# Swapping side chains in an antibody against ribosomal protein uL23

The starting design is an antibody Fv, a pair of heavy-chain and light-chain variable domains, modelled against the large ribosomal subunit protein uL23 of Latilactobacillus sakei subsp. sakei. Every structure and outcome here is a computed view of the interface, and none is a laboratory measurement.

Target sequence: MEARDVILRPVVTESSMAAMDDKKYTFDVDVRANKTQVRYAIEEIFGVNVKNVNIMNVRGKLKRQGRYAGYTKKRRKAIVTLTADSKEIKIFED

Starting design: VH: QVQLVQSGAEVKKPGASVKVSCKASGYIFTFYLINWVRQAPGQGLEWMGEIEPYEGNTYYDEKFQGRVTMTRDTSISTAYMELSRLRSDDTAVYYCARSALRRRSSLDYWGQGTTVTVSS VL: DIQMTQSPSFLSASVGDRVTITCRASQSIGIYLAWYQQKPEKAPKRLIYKASKLASGVPSRFSGSGSGTEFTLTISSLQPEDFATYYCQQYNSKPKTFGQGTKLEIK

In silico complex, binder last:
Amino acid sequence: MEARDVILRPVVTESSMAAMDDKKYTFDVDVRANKTQVRYAIEEIFGVNVKNVNIMNVRGKLKRQGRYAGYTKKRRKAIVTLTADSKEIKIFED
Amino acid sequence: QVQLVQSGAEVKKPGASVKVSCKASGYIFTFYLINWVRQAPGQGLEWMGEIEPYEGNTYYDEKFQGRVTMTRDTSISTAYMELSRLRSDDTAVYYCARSALRRRSSLDYWGQGTTVTVSS
Amino acid sequence: DIQMTQSPSFLSASVGDRVTITCRASQSIGIYLAWYQQKPEKAPKRLIYKASKLASGVPSRFSGSGSGTEFTLTISSLQPEDFATYYCQQYNSKPKTFGQGTKLEIK
Repeated sequence: MEARDVILRPVVTESSMAAMDDKKYTFDVDVRANKTQVRYAIEEIFGVNVKNVNIMNVRGKLKRQGRYAGYTKKRRKAIVTLTADSKEIKIFED
Repeated sequence: QVQLVQSGAEVKKPGASVKVSCKASGYIFTFYLINWVRQAPGQGLEWMGEIEPYEGNTYYDEKFQGRVTMTRDTSISTAYMELSRLRSDDTAVYYCARSALRRRSSLDYWGQGTTVTVSS
Repeated sequence: DIQMTQSPSFLSASVGDRVTITCRASQSIGIYLAWYQQKPEKAPKRLIYKASKLASGVPSRFSGSGSGTEFTLTISSLQPEDFATYYCQQYNSKPKTFGQGTKLEIK
């Protein structure tokens, strides 16, 4: 699975933006991605040094359509922490 | 090197539609917004709207609501802008431009522009 | 919608002059203002973002200042290649509106 297939998009929220002060960057990742795949993909894409990766599975929201109910797509998110001496990931800045 | 390459000039009759393409290279397409801006001959710049390429979410200036459709094909890193029910005052150069994936972001790289002429 | 008004609409100056172009917003936009340069038959190029941040590759003779509703672009020593039309744009809220432009001619 190629790096661009592992890392789907950056996540831009108030909390993810605040975490960048601590060299933490949040991405939506493939639902099958593991920590090792995310680390390699981030390092390949951005040329940075990853300290660690935290994975979170985000449950889909319950949606009702007529008499049927179902969940929206679940998400997998990764919080990538860079080493202190790594260059920053600049795609989050104007 | 970031590059946005647009489709060639178009000549259309009133009432027709036009679809302009914008192919991105040198960056990961789904990590940035694509904006569309037009400029009538001798006039200033006019922001038309934007698209977020991963999910395809759009925001249109109300002036174009109902006539403009912005889409993309992530497999070829290409954004599209379609303007329907063309009138002579839609004659303009149409630009695509990239911005950071956030609420408040300026236009850092621009395509070369696509001239659309609407005449009978 | 936030209306952006530039002044002057037209400016003529000599090489070496200090040039100032102003941009006023109809309501506060904080610092979310960009300046673009457009040469004839070319796409615009970003000069300044966040009111005062110089874009990559832009000469240091260009500077921006302001916040809230009033902003300026300054060219400290005008060069022949600075003949262009200059646009401000607010991006505090959508639609991301442009000023009407300032055409700068070199004497």

Residues are numbered sequentially along each chain, without an antibody numbering scheme.

The design rests on two main parts of the target. The first centres on target I7 to P10. In the CDR-H1 loop, heavy-chain F31 lies against target I7, R9, P10, F46 and I91, and heavy-chain T30 hydrogen-bonds to the backbone of target L8. In CDR-H2, heavy-chain Y54 covers target L8 and R9, while heavy-chain E55 forms a salt bridge with target R75.

The second is the target's tail, where hydrophobic I91 and F92 lead into acidic E93 and D94. Heavy-chain S106, in CDR-H3, joins light-chain R46, Y49 and Y91 around target D94. This design is the first running best.

## Heavy-chain I28T and A100T

With heavy-chain I28T and A100T, the modelled complex seems about as tightly bound as before. In CDR-H1, I28 rests against target I45, a contact the shorter threonine gives up. In CDR-H3, T100 only brushes the target's tail, much as alanine does. Elsewhere, heavy-chain E55 gains a salt bridge to target R9 and heavy-chain R102 settles against target F92, which may offset the loss. Neither swap is kept.

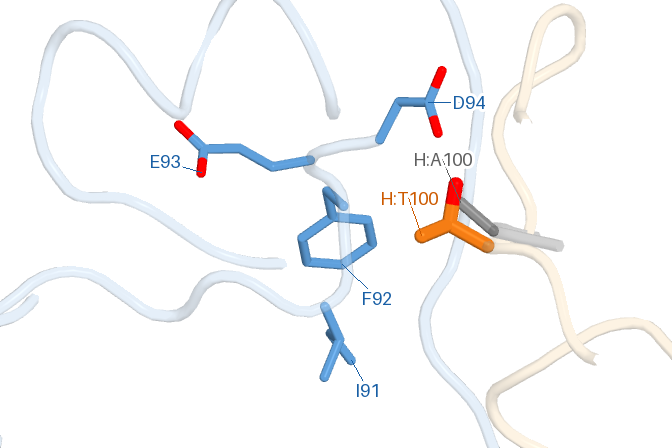
Heavy-chain A100T beside target I91 to D94, with the old side chain in gray, the new one in orange and target residues in blue. Only one of the repeated predictions is pictured each time, with dashes for its possible hydrogen bonds; a bond that most other predictions lack is treated as absent in the text.

## Heavy-chain R102S

The heavy-chain R102S variant is predicted to be better able to bind the target. The CDR-H3 arginine hydrogen-bonds to the backbone of target F92, whereas serine only grazes target V12 and F92. Meanwhile, heavy-chain E55 gains packing and a salt bridge with target R9. That bridge also appears in the previous variant without a net benefit, so the contacts do not fully explain the gain. Perhaps a long, flexible arginine costs more to accommodate than its hydrogen bond repays. R102S is carried forward.

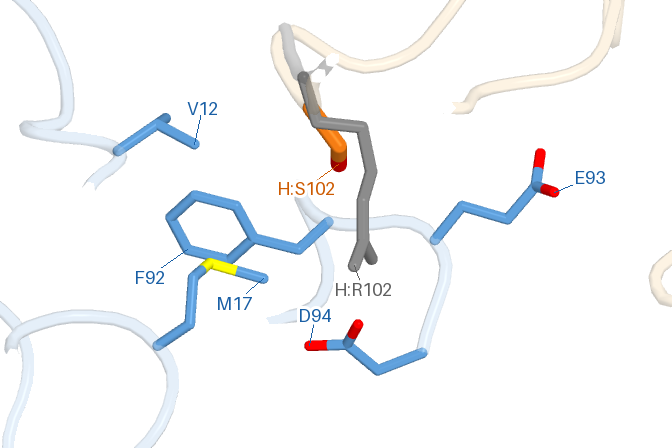
Heavy-chain R102S with target V12, M17 and F92 to D94.

## Heavy-chain L101F

Heavy-chain L101F is predicted to give looser binding than the running best. This CDR-H3 leucine sits against target P10, and phenylalanine reaches target R9 as well. Touching more of the target need not help: the rigid ring may be too bulky for this spot. Leucine stays.

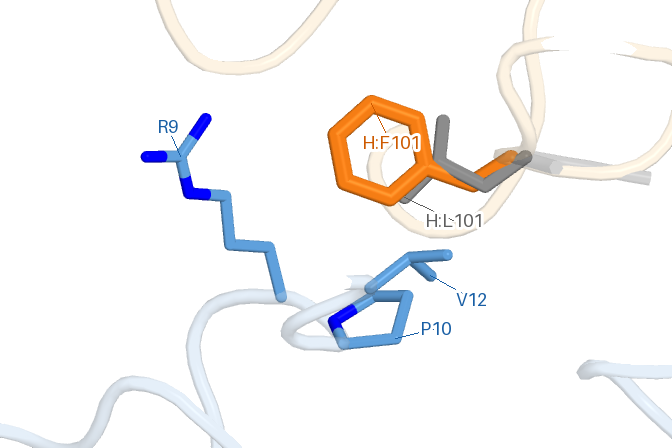
Heavy-chain L101F with target R9, P10 and V12.

## Heavy-chain E55Y and S102G

With heavy-chain E55Y and S102G in place, predicted binding is stronger than for the running best. Y55 gives up the glutamate's salt bridge to target R9, but still lies against that arginine and adds a hydrogen bond to target D28. Tyrosine suits such a pair, offering a ring to the arginine and a hydroxyl to the carboxylate. G102, like the serine it replaces, hardly meets the target. Either swap could account for the gain, and both are kept.

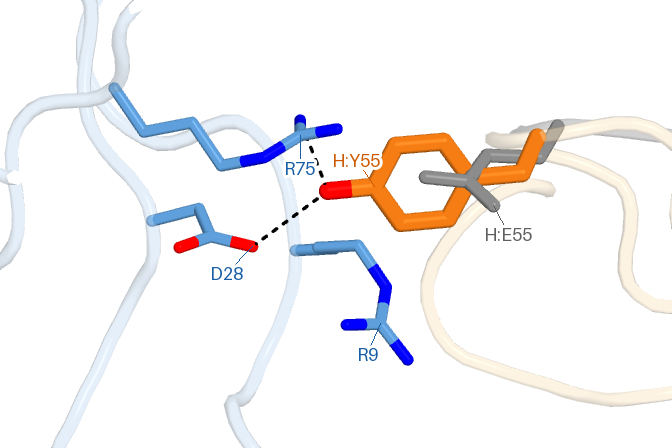
Heavy-chain E55Y with target R9, D28 and R75.

## Heavy-chain I28E, Y55L and S105R

With heavy-chain I28E, Y55L and S105R, the modelled complex seems far more loosely bound. E28 only skims target R4 and I45, and L55 loses the tyrosine's hold on target R9 and D28. In CDR-H3, R105 reaches the backbone of target F92 and lies against D94, where serine merely brushes E93.

The tail also shifts. In the running best, heavy-chain S106 now hydrogen-bonds to target E93 and heavy-chain A100 contacts target F92. Here S106 switches to target D94 and that A100 contact goes. The cost cannot be assigned to one swap, and all are dropped.

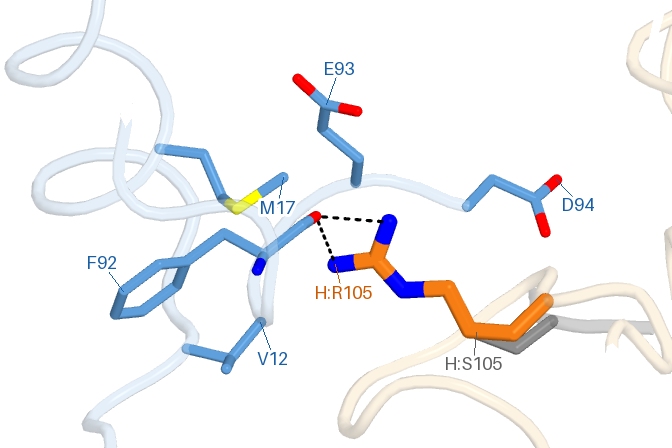
Heavy-chain S105R with target V12, M17 and F92 to D94.

## Heavy-chain I28E and Y32V, light-chain K50V

Heavy-chain I28E and Y32V with light-chain K50V are expected to leave the binder much less able to bind. This time E28 keeps contact with target I45 and forms a salt bridge with target R4. However, V32 scarcely reaches target I91, which the tyrosine covers. In CDR-L2, V50 still touches target D94 but loses the lysine's hydrogen bond to its backbone.

Heavy-chain E52 also loses the salt bridge it makes to target R9 in the running best, and heavy-chain Y55 loses its bond to target D28. These losses plausibly outweigh the new charge pair. Nothing is kept.

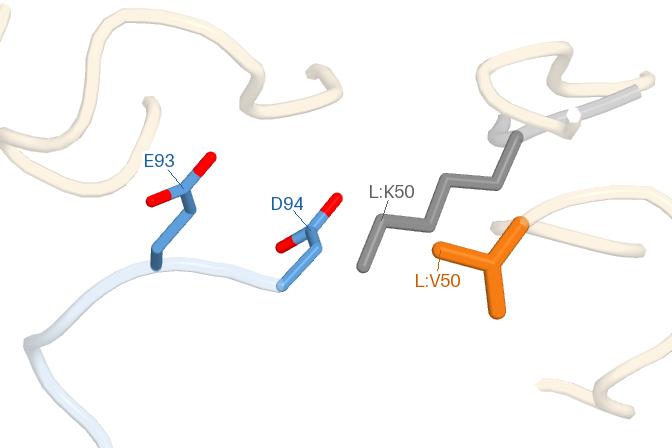
Light-chain K50V with target E93 and D94.

## Heavy-chain T30Y and S106Y

Heavy-chain T30Y with S106Y is predicted to bind far more loosely than the running best. T30 hydrogen-bonds to the backbone of target L8, and S106 to target E93. The variant cannot be placed reliably on the target, so its contacts are unknown. Small hydroxyl side chains bond at close range, and a tyrosine ring may not fit at one or both sites. The running best stands.

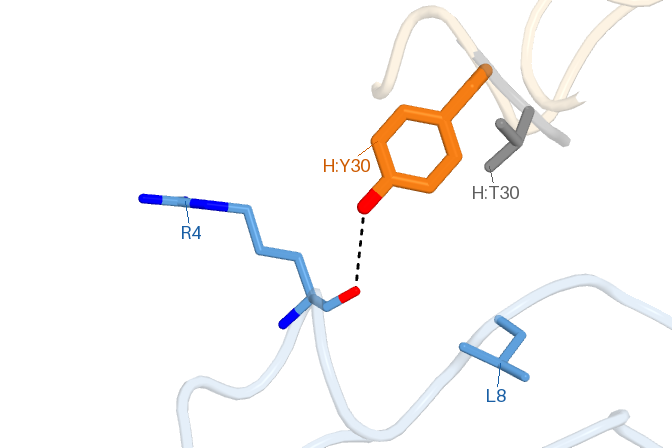
Heavy-chain T30Y with target R4 and L8.

## Heavy-chain Y55D, light-chain G30S

With heavy-chain Y55D and light-chain G30S in place, computed binding is about the same as for the running best. D55 trades the tyrosine's contacts with target R9 and D28 for a salt bridge to R9. Light-chain position 30, in CDR-L1, makes no lasting contact either way. A ring and a short acid thus appear to be comparable partners for target R9. Neither swap is carried forward.

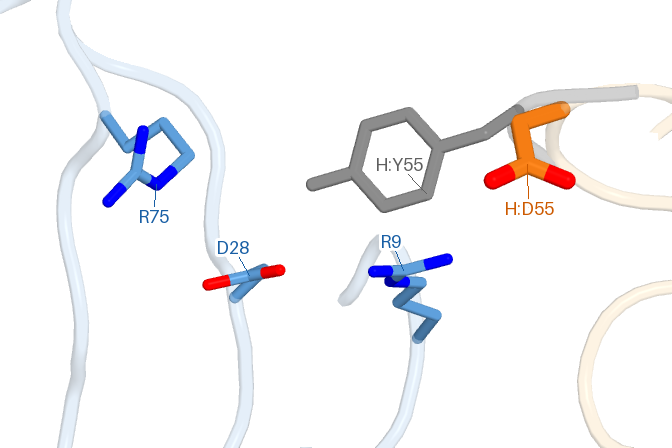
Heavy-chain Y55D with target R9, D28 and R75.

## Heavy-chain L101A and L107M, light-chain Y49L

With heavy-chain L101A and L107M and light-chain Y49L, the modelled complex seems more tightly bound. L101 presses on target P10 and V12, while alanine only grazes them. Position 107 has no steady contact before or after. In the light-chain framework, L49 stays against target E93 but lacks the tyrosine's hydrogen bond to D94.

The new contacts lie elsewhere: heavy-chain F31 reaches target L8, and light-chain K53 forms a salt bridge with target D94. Trimming bulk may let neighbouring residues settle closer, although no swap is tested alone. All three enter the running best.

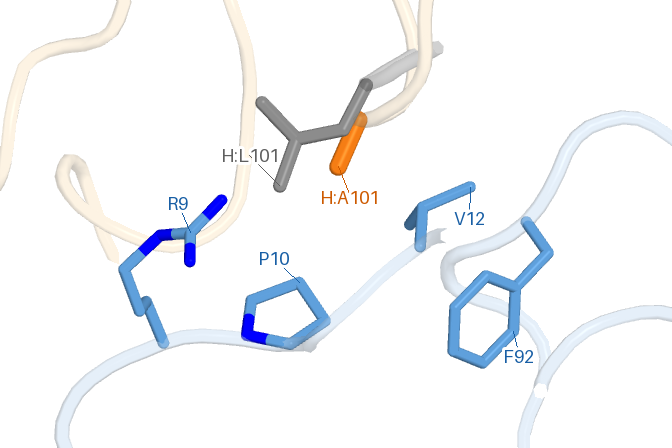
Heavy-chain L101A with target R9, P10, V12 and F92.

## Heavy-chain E52Y, light-chain K53R

The variant with heavy-chain E52Y and light-chain K53R is predicted to be far less able to bind. In CDR-H2, Y52 loses the salt bridge to target R9 and finds no steady replacement. In CDR-L2, R53 keeps the positive charge but exchanges the salt bridge with target D94 for a hydrogen bond to its backbone.

CDR-H3 gains backbone hydrogen bonds to target I91 and F92, while heavy-chain A100 lets go of target F92 and S106 of target E93. The lost charge pairs are a likely cause. Both swaps are discarded.

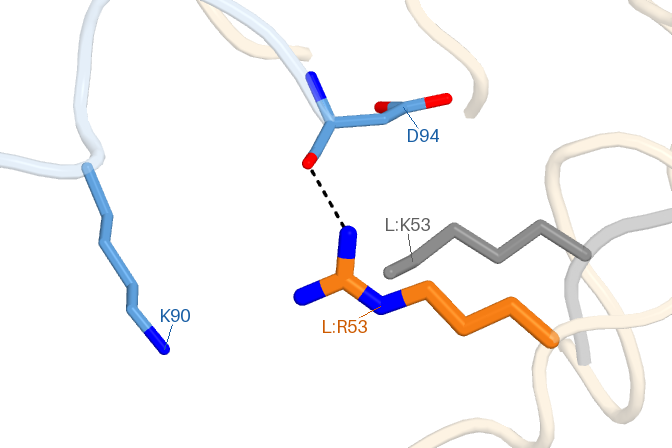
Light-chain K53R with target K90 and D94.

## Heavy-chain Y54D and R104Y

Heavy-chain Y54D with R104Y comes out far looser than the running best in the prediction. Y54 lies across target L8 and R9, whereas R104, in CDR-H3, only brushes target E93. No dependable arrangement emerges for the variant. Losing the ring at 54 is a reasonable suspect, but so is removing a positive charge near the acidic tail. Neither swap is kept.

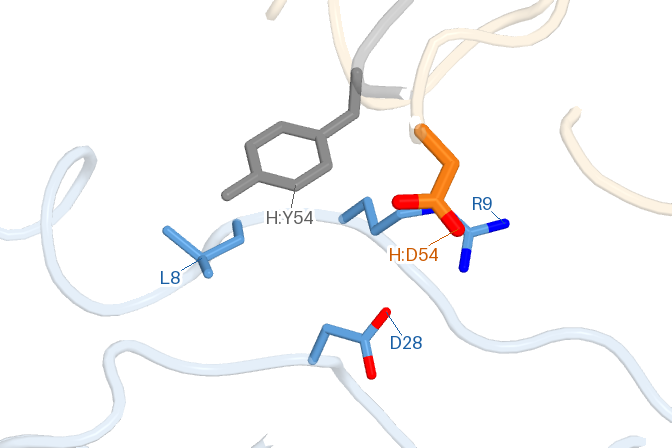
Heavy-chain Y54D, laid onto the earlier design's pose, with target L8, R9 and D28.

## Heavy-chain F31A and E52Q

With heavy-chain F31A and E52Q in place, expected binding is much weaker than for the running best. The variant's position on the target is uncertain, so any explanation rests on chemistry. Alanine is unlikely to fill the space F31 occupies among target I7 to P10, F46 and I91, and neutral glutamine cannot form E52's salt bridge with target R9. Both swaps are dropped.

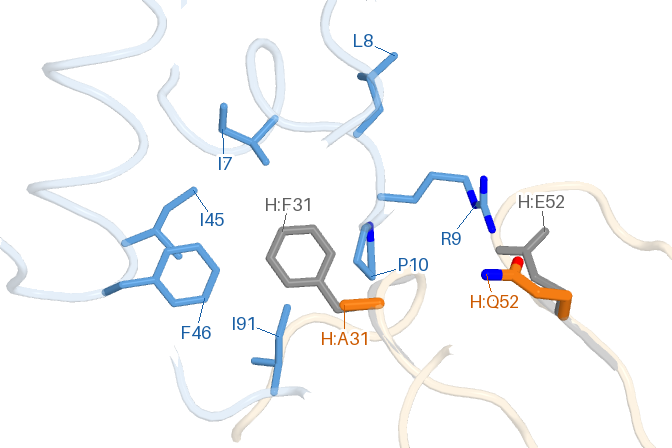
Heavy-chain F31A and E52Q, laid onto the earlier design's pose, with target I7 to P10, I45, F46 and I91.

## Heavy-chain F31L, E52Q and A100F

With heavy-chain F31L, E52Q and A100F, the modelled complex seems far more loosely bound. Again there is no trustworthy placement. Leucine keeps position 31 hydrophobic but lacks the broad ring, Q52 lacks the charge for target R9, and F100 adds bulk where alanine fits against target F92 and E93. Because E52Q accompanies both swaps at 31, their effects cannot be separated. The running best is unchanged.

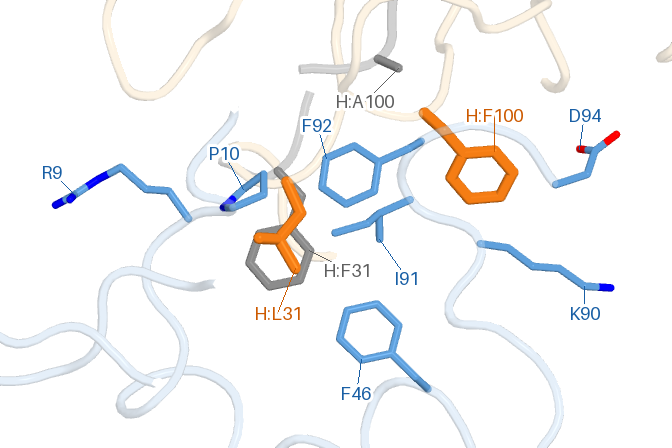
Heavy-chain F31L and A100F with target R9, P10, F46, K90 to F92 and D94.

## Heavy-chain A101L and G102I, light-chain L49Y

Heavy-chain A101L and G102I with light-chain L49Y are expected to leave the binder less able to bind. L101 regains firm contact with target P10, and I102 meets target V12, F92 and D94, where glycine makes almost no contact. Light-chain Y49 shifts from target E93 to D94.

Heavy-chain S106 and light-chain R46 also engage target D94, as in the starting design, while heavy-chain A100 loses target F92 and E93. The added bulk may push the tail into a less favorable position. None of these swaps is kept.

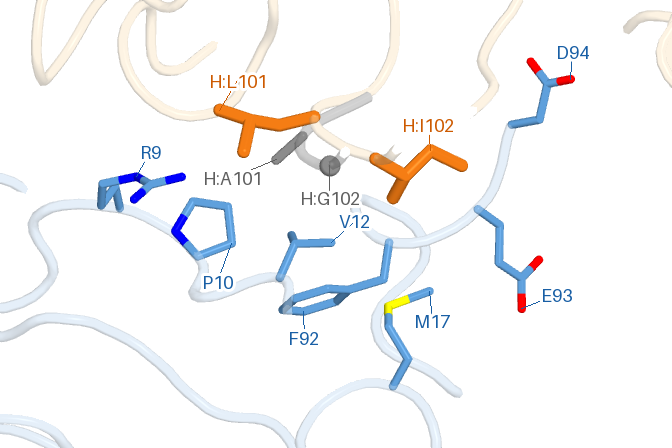
Heavy-chain G102I and A101L with target R9, P10, V12, M17 and F92 to D94.

## Heavy-chain Y54L and S106V

Heavy-chain Y54L with S106V is predicted to bind more loosely than the running best. L54 still lies against target L8 and R9, but V106 loses the serine's hydrogen bonds to target E93. Light-chain L49 and K50 also part from target E93, and heavy-chain E52 loses its bridge to target R9. The missing serine hydroxyl is a plausible cause, though Y54L may contribute. Both swaps are set aside.

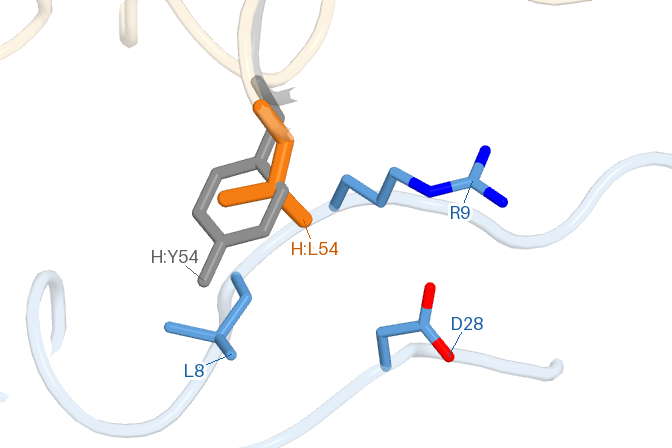
Heavy-chain Y54L with target L8, R9 and D28.

## The final design

The overall best carries heavy-chain E55Y, L101A, R102G (by way of serine) and L107M, plus light-chain Y49L. It is predicted to bind far better than the starting design, and its interface is modelled with confidence.

Final design: VH: QVQLVQSGAEVKKPGASVKVSCKASGYIFTFYLINWVRQAPGQGLEWMGEIEPYYGNTYYDEKFQGRVTMTRDTSISTAYMELSRLRSDDTAVYYCARSAAGRRSSMDYWGQGTTVTVSS VL: DIQMTQSPSFLSASVGDRVTITCRASQSIGIYLAWYQQKPEKAPKRLILKASKLASGVPSRFSGSGSGTEFTLTISSLQPEDFATYYCQQYNSKPKTFGQGTKLEIK

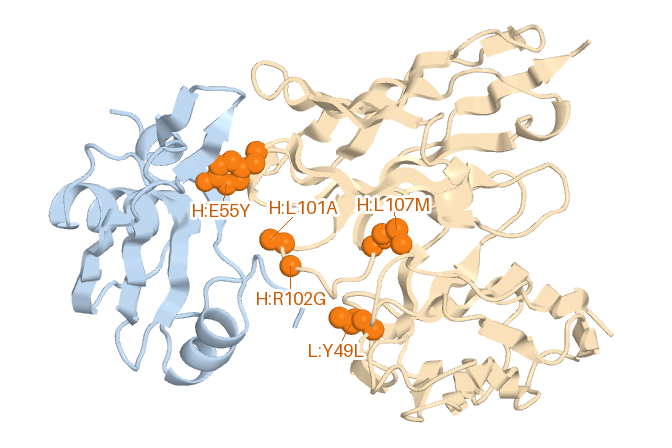
The whole final complex, with the target in pale blue, the binder in pale orange and side chains that differ from the start as orange spheres.

## What this target wants from a binder

Around target I7 to P10, the predictions favor aromatic rings at heavy-chain 31 and 54 and a small hydrogen-bonding side chain at heavy-chain 30. Heavy-chain I28 and Y32 extend this surface to target I45 and I91. Target R9 is best served by an acid at heavy-chain 52, with tyrosine or aspartate at 55.

At the tail, they favor a hold centred on target E93, with hydrogen bonds from heavy-chain S106 and light-chain Y91, a salt bridge from light-chain R46, and packing from heavy-chain A100 and light-chain L49. Lysines at light-chain 50 and 53 then suit target D94.

Small residues are favored at heavy-chain 101 and 102, even though larger ones touch more of the target. Only these two positions are tested by single swaps, so the other preferences are less certain. On the whole, the predictions argue against crowding CDR-H3, removing the rings at heavy-chain 31, 32 or 54, and giving up the polar partners of target R9, E93 and D94.